# Computed effects of single mutations in an antibody Fv directed at SarZ from Lebetimonas

## The site and the starting design

The target is the HTH-type transcriptional regulator SarZ from Lebetimonas, and the surface in question poses a problem of mixed charge. Basic residues (Arg21, Arg67, His74, Lys75, Lys76) lie among acidic ones (Asp32, Glu36), with small nonpolar patches around Ile28, Leu29, Ile33, Ala64 and Phe68. A binder has to match each charge with its opposite while still burying enough nonpolar surface. Every structure and every statement about binding below is computed from a modelled interface, and none has been measured.

Target sequence: MNLDIESFISLKLSNTLNTMRKVFNKAILEYDISSEQYIVLKLINEKKLTPTKIADILNKDKAAITRFINALEHKKLIKKENFIDKRSYKIVITEKGKTVLKDIDNIVLKFRKKIEKNISKEKIECLFEVLAKIEKIMKD

The binder is an antibody Fv. Its residues carry the prefix VH or VL and are numbered sequentially along each chain; residues without a prefix belong to the target.

Starting design: VH: EVQLQQSGPELVKPGASVKMSCKASGYNFTKYEMHWVKQKPGQGLEWIGYIYPGDGDTKYNEKFKGKATLTSDKSSSTAYMELSSLTSEDSAVYYCARESSLAYWGQGTLVTVSA VL: DIVMTQSPATLSVTPGDRVSLSCRASQSVVDELHWYRQKSHESPRLLIKYANMLMSGIPSRFSGSGSGSDFTLSINSVEPEDVGVYYCQNDDGGVITFGSGTKLEIK

In the starting model, the light chain does most of the work. VL Glu32 forms a salt bridge with Lys75, VL Tyr50 hydrogen-bonds to Asp32 and Lys75, and VL Val30 and VL Met53 fill nonpolar patches. The heavy chain contributes little beyond VH Glu99, whose negative charge sits near that of Asp32. This design is the first reference.

## VH S100G

VH Ser100 lies in CDR-H3, where it makes only marginal contact with Asp32. Following S100G, the complex with the target is predicted to be about equally stable, and the reference is retained. Gly100 has the same slight contact with Asp32, so little is lost with the small hydroxyl side chain.

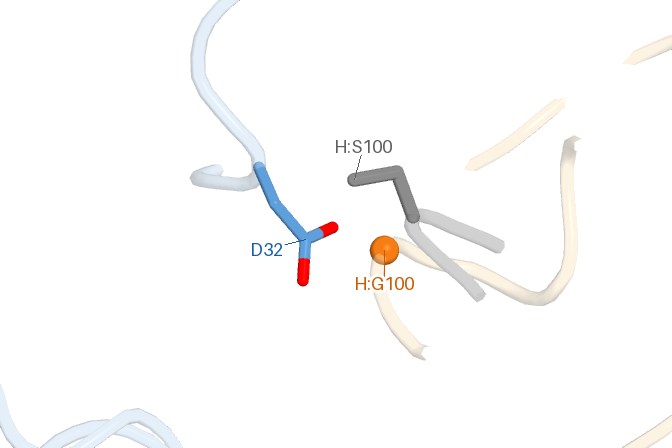
VH S100G, with the old side chain in gray, the new residue in orange and target residue Asp32 in blue. Only one of the repeated predictions is pictured each time, with dashes for its possible hydrogen bonds; only those that persist from model to model count as bonds in the text.

## VL V30F

Here V30F, in CDR-L1, is examined. VL Val30 packs against Ala64, Arg67 and Phe68. Binding to the target is predicted to be diminished by the mutation, and the reference is retained. Phe30 still packs on Phe68 and reaches Lys60, but it loses Ala64 and Arg67; elsewhere, VH Glu33 gains packing on His74. The larger ring is probably too bulky for the space that valine fills.

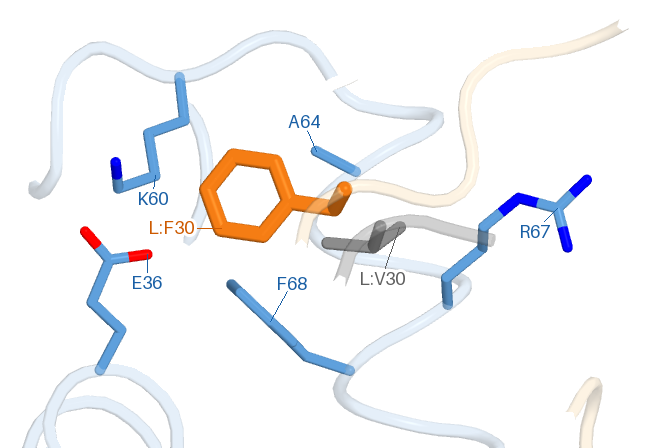
VL V30F beside target residues Glu36, Lys60, Ala64, Arg67 and Phe68.

## VH S100R

This variant returns to VH Ser100 and its marginal contact with Asp32, now replacing a small polar residue with a long, positively charged one. If S100R is introduced into the binder, binding to the target is expected to weaken, so the reference stays as it is. The modelled contacts alone would suggest otherwise: Arg100 forms a salt bridge with Asp32, hydrogen-bonds to His74 and packs on His74 and Lys75. One possible cost is the placing of a positive charge beside Lys75.

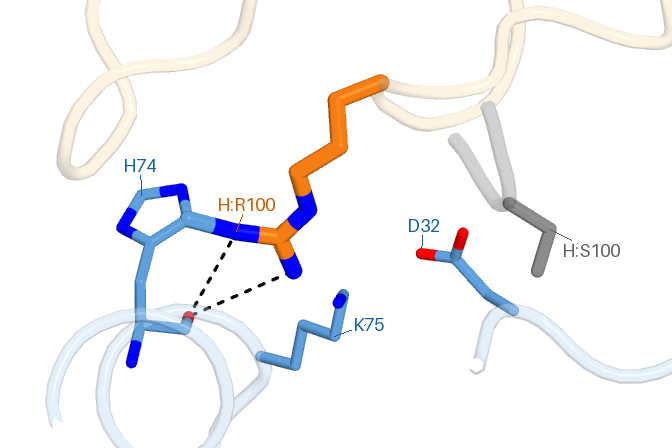
VH S100R, with the old binder laid onto the new pose, near target residues Asp32, His74 and Lys75.

## VL G93A

VL Gly93, in CDR-L3, has no side chain and meets the target through a backbone hydrogen bond to His74. Following G93A, the complex is predicted to be more stable, and the variant becomes the reference. Ala93 keeps the backbone hydrogen bond and adds packing on His74. VH Ser100 now packs on Asp32, while VL Met53 loses its contact with Ser34. The added methyl group plausibly helps by burying a little more nonpolar surface.

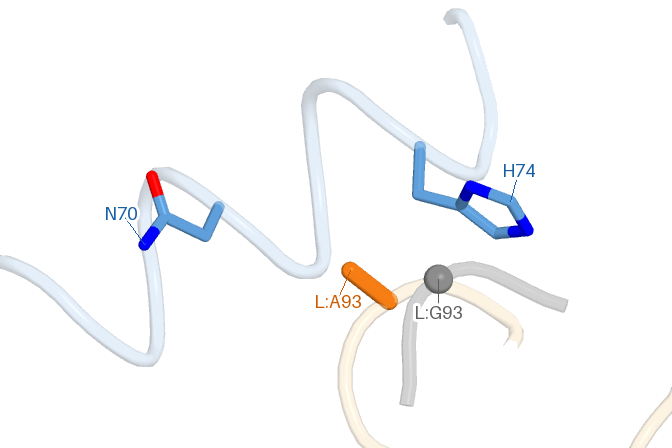
VL G93A at target residues Asn70 and His74.

## VH S100G on the Ala93 background

Here S100G is examined again, because VH Ser100 now packs on Asp32 in the new reference. Binding to the target is predicted to be essentially unaffected by it, and the reference does not change. Gly100 retains only a slight contact with Asp32, which suggests that the serine packing contributes little.

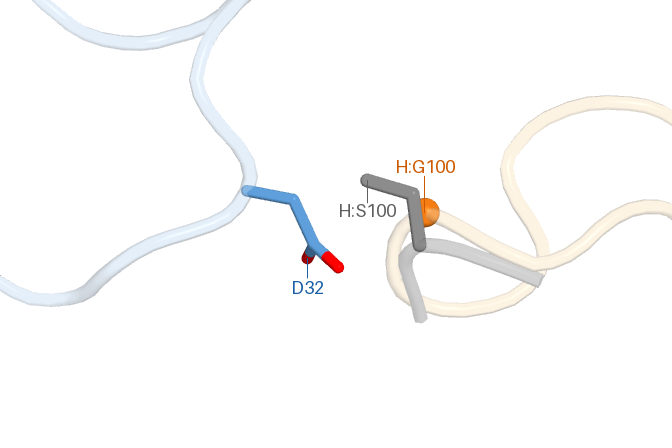
VH S100G in the Ala93 background, facing target residue Asp32.

## VL L54E

VL Leu54, in CDR-L2, lies at the edge of the interface and only grazes Leu29. If L54E is introduced into the binder, binding to the target is expected to improve, and the variant becomes the reference. Glu54 has only slight contacts, with Lys22 and Leu29. Nearby, VL Asn52 gains packing on Arg21, while VL Lys49 loses its hydrogen bond to the backbone of Tyr31. The contacts explain the gain only in part; attraction between the new negative charge and Lys22 is a reasonable inference.

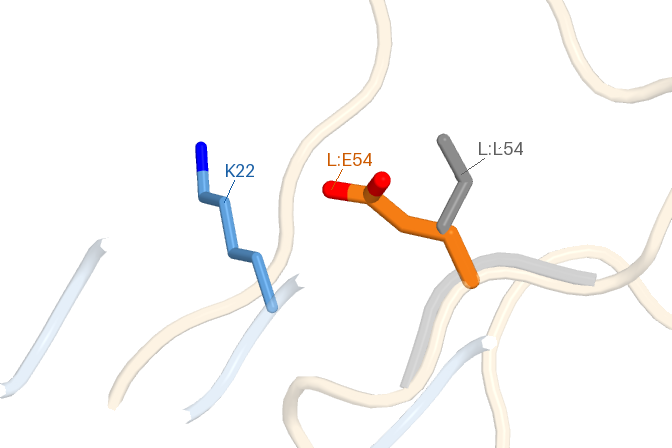
VL L54E near target residue Lys22.

## VL M53V

VL Met53, also in CDR-L2, packs on Asn25, Ile28 and Leu29. Following M53V, the complex is predicted to be less stable, and the reference is retained. Val53 still packs on Asn25 and Leu29 but no longer on Ile28. Several neighbouring contacts also disappear, including the hydrogen bond from VL Asp31 to Gln37 and the packing of VL Asn52 on Arg21. The shorter side chain probably fills this nonpolar patch less completely.

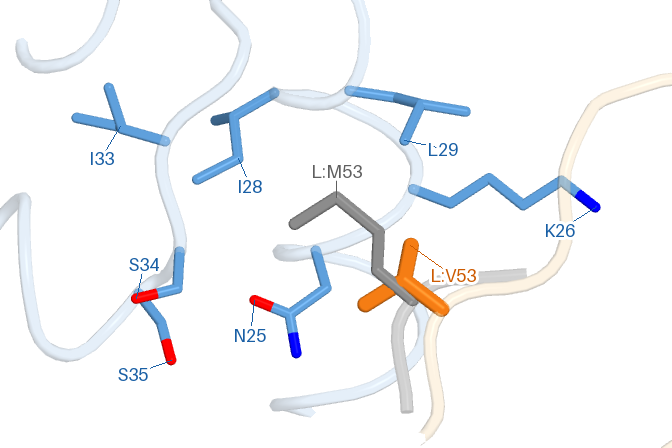
VL M53V among target residues Asn25, Lys26, Ile28, Leu29, Ile33, Ser34 and Ser35.

## VH E33Y

Here E33Y, in CDR-H1, is examined. In the reference, VH Glu33 hydrogen-bonds to His74 and packs against it. Binding to the target is predicted to be enhanced by the mutation, and the variant becomes the reference. Tyr33 still packs on His74, hydrogen-bonds to its backbone and adds a hydrogen bond to Lys76. VH Glu99 also gains a hydrogen bond to His74 and packing on it, although VL Asn52 loses Arg21. An aromatic side chain with a hydroxyl group likely suits this spot because it can both stack and hydrogen-bond.

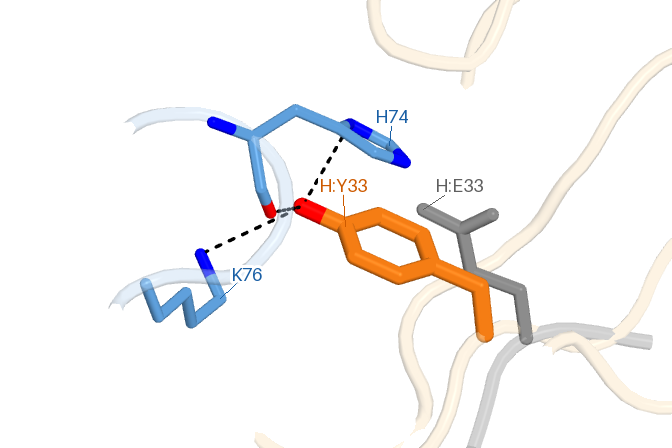
VH E33Y at target residues His74 and Lys76.

## VL Y50R

VL Tyr50, in CDR-L2, hydrogen-bonds to Asp32 and Lys75 and packs on Asp32, Ile33 and Ser34. If Y50R is introduced into the binder, binding to the target is expected to weaken, and the reference is retained. Arg50 keeps only the packing on Ile33, and its positive charge lies close to that of Lys75. VL Lys49 gains a salt bridge with Asp32, but VL Glu32 loses its own with Lys75. Repulsion between Arg50 and Lys75 is a likely contributor.

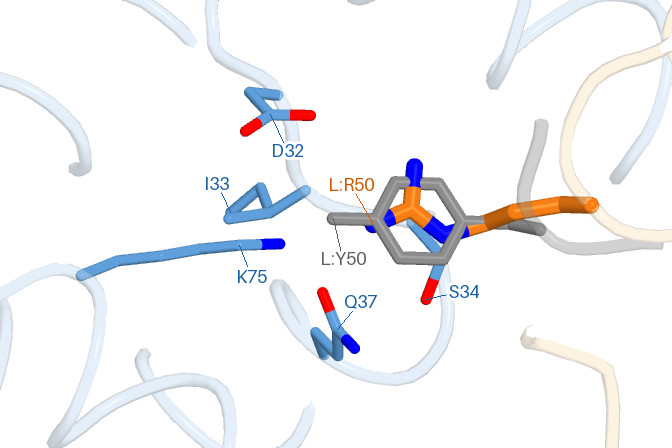
VL Y50R among target residues Asp32, Ile33, Ser34, Gln37 and Lys75.

## VL V29I

VL Val29, in CDR-L1, packs on Arg67. Following V29I, the complex is predicted to be about equally stable, and the reference does not change. Ile29 makes only slight contact with Arg67, and two heavy-chain contacts disappear: VH Glu99 packing on His74 and the VH Ser101 hydrogen bond to Asp32. The contacts do not show why these losses have so little effect.

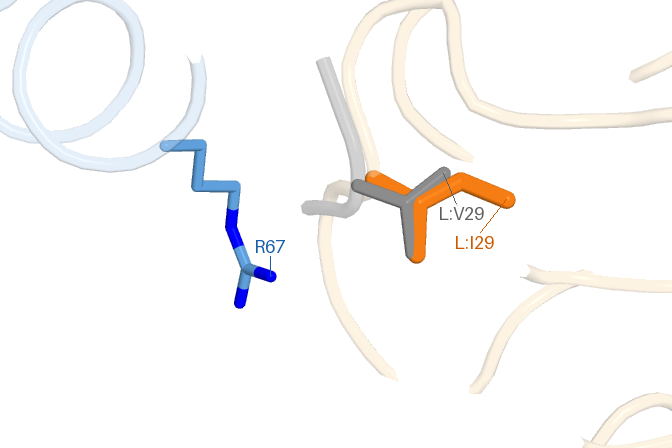
VL V29I beside target residue Arg67.

## VH E99A

Here E99A, in CDR-H3, is examined. VH Glu99 hydrogen-bonds to His74 and packs on it, yet its negative charge also lies near that of Asp32. Binding to the target is predicted to be roughly unaffected by the mutation, so the reference stands. Ala99 has no steady contact with the target, while VL Gln27 gains a hydrogen bond to Arg67. Losing the His74 contacts may be offset by relief of the repulsion from Asp32.

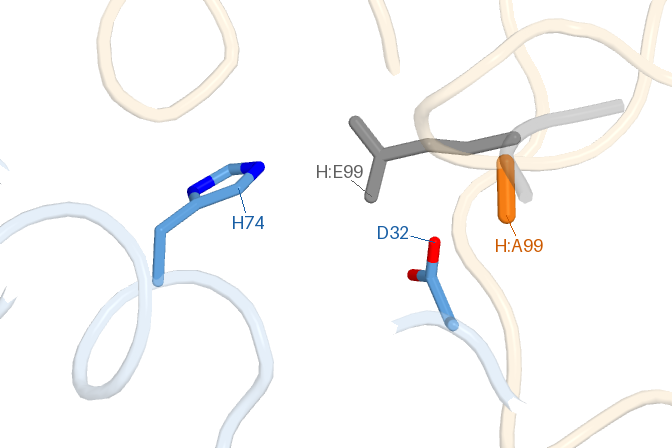
VH E99A near target residues Asp32 and His74.

## VH S100G on the Tyr33 background

The same mutation is now made in the reference that carries VH Tyr33, where VH Ser100 packs on Asp32. If S100G is introduced into the binder, binding to the target is expected to stay about the same, and the reference is retained. Gly100 touches Asp32 only slightly. VH Ser101 gains a backbone hydrogen bond to Asp32, whereas VL Lys49 loses one to the backbone of Tyr31. The serine side chain again appears to matter little.

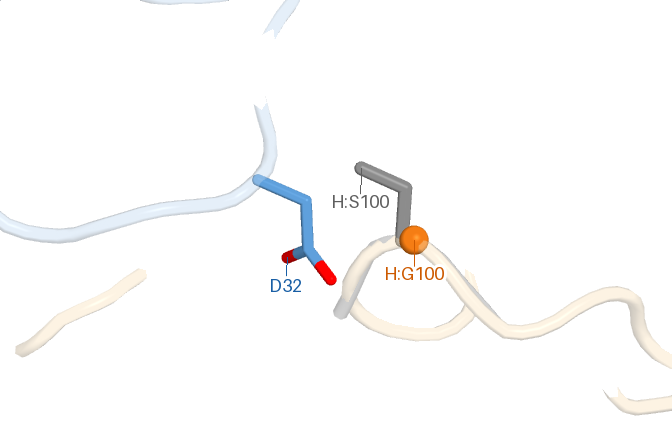
VH S100G in the Tyr33 background, facing target residue Asp32.

## VH Y52D

VH Tyr52, in CDR-H2, packs on Lys76. Following Y52D, the complex is predicted to be about equally stable, and the reference does not change. Asp52 replaces the packing with a salt bridge to Lys76, while VL Lys49 loses its hydrogen bond to the backbone of Tyr31. An opposite charge seems to be a fair exchange for aromatic contact here.

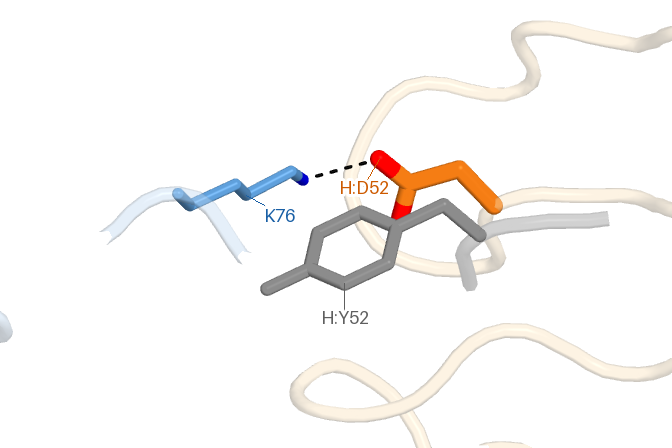
VH Y52D at target residue Lys76.

## VL A93G

Here A93G is examined, restoring the original glycine in the current reference. VL Ala93 packs on Asn70 and forms a backbone hydrogen bond to His74. Binding to the target is predicted to be largely unaffected by the mutation, and the reference is retained. Gly93 keeps the backbone hydrogen bond but loses the packing on Asn70, and VH Glu99 loses its packing on His74. The methyl group may therefore matter less in this background than it did in the starting design.

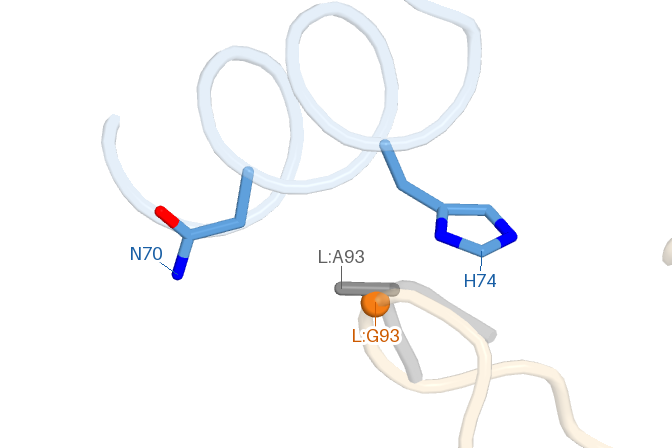
VL A93G at target residues Asn70 and His74.

## The final design

The best design overall is the reference carrying VL G93A, VL L54E and VH E33Y. It is predicted to bind far better than the starting design, and its modelled interface is confident.

Final design: VH: EVQLQQSGPELVKPGASVKMSCKASGYNFTKYYMHWVKQKPGQGLEWIGYIYPGDGDTKYNEKFKGKATLTSDKSSSTAYMELSSLTSEDSAVYYCARESSLAYWGQGTLVTVSA VL: DIVMTQSPATLSVTPGDRVSLSCRASQSVVDELHWYRQKSHESPRLLIKYANMEMSGIPSRFSGSGSGSDFTLSINSVEPEDVGVYYCQNDDAGVITFGSGTKLEIK

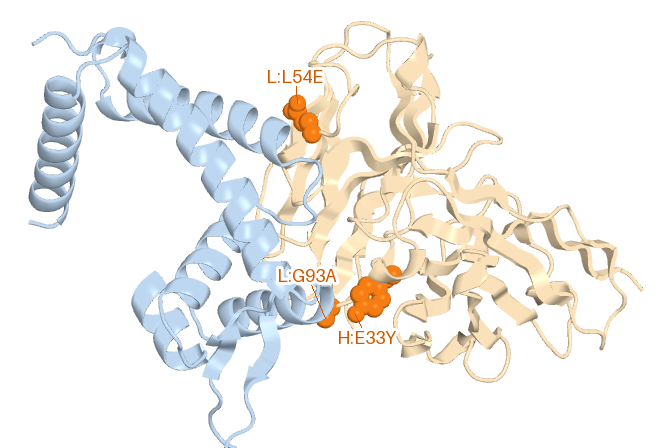
The whole final complex, with the target in pale blue, the binder in pale orange and the side chains that differ from the start as orange spheres.

## What this target wants from a binder

The predictions favor a light chain that supplies both shape and charge. At VL 50, tyrosine serves Asp32, Lys75 and the surface around Ile33, while arginine is unfavorable beside Lys75. VL 53 favors the long, flexible methionine over valine across Asn25, Ile28 and Leu29. VL 30 favors valine over phenylalanine against Ala64, Arg67 and Phe68. VL Glu32, which pairs with Lys75, and VL Asp92, which pairs with Arg67 in the final model, suit the basic character of the site, although neither is varied here.

On the heavy chain, the predictions favor tyrosine over glutamate at VH 33, where it meets His74 and Lys76. VH 52 accepts either tyrosine or aspartate next to Lys76. VH 100 tolerates serine or glycine in every background examined, but arginine is disfavored there despite its apparent salt bridge with Asp32. VH 99 does not need its glutamate, and VL 29 accepts valine or isoleucine.

Two lessons carry more doubt. Glutamate is favored over leucine at VL 54, but its contacts are slight. Alanine at VL 93 helps the starting design, yet returning to glycine later costs little, so its benefit seems to depend on the surrounding sequence. In general, the predictions advise against placing new positive charge near Lys75, oversizing the side chain at VL 30 or shortening the one at VL 53, and they show that a longer list of contacts does not guarantee stronger predicted binding.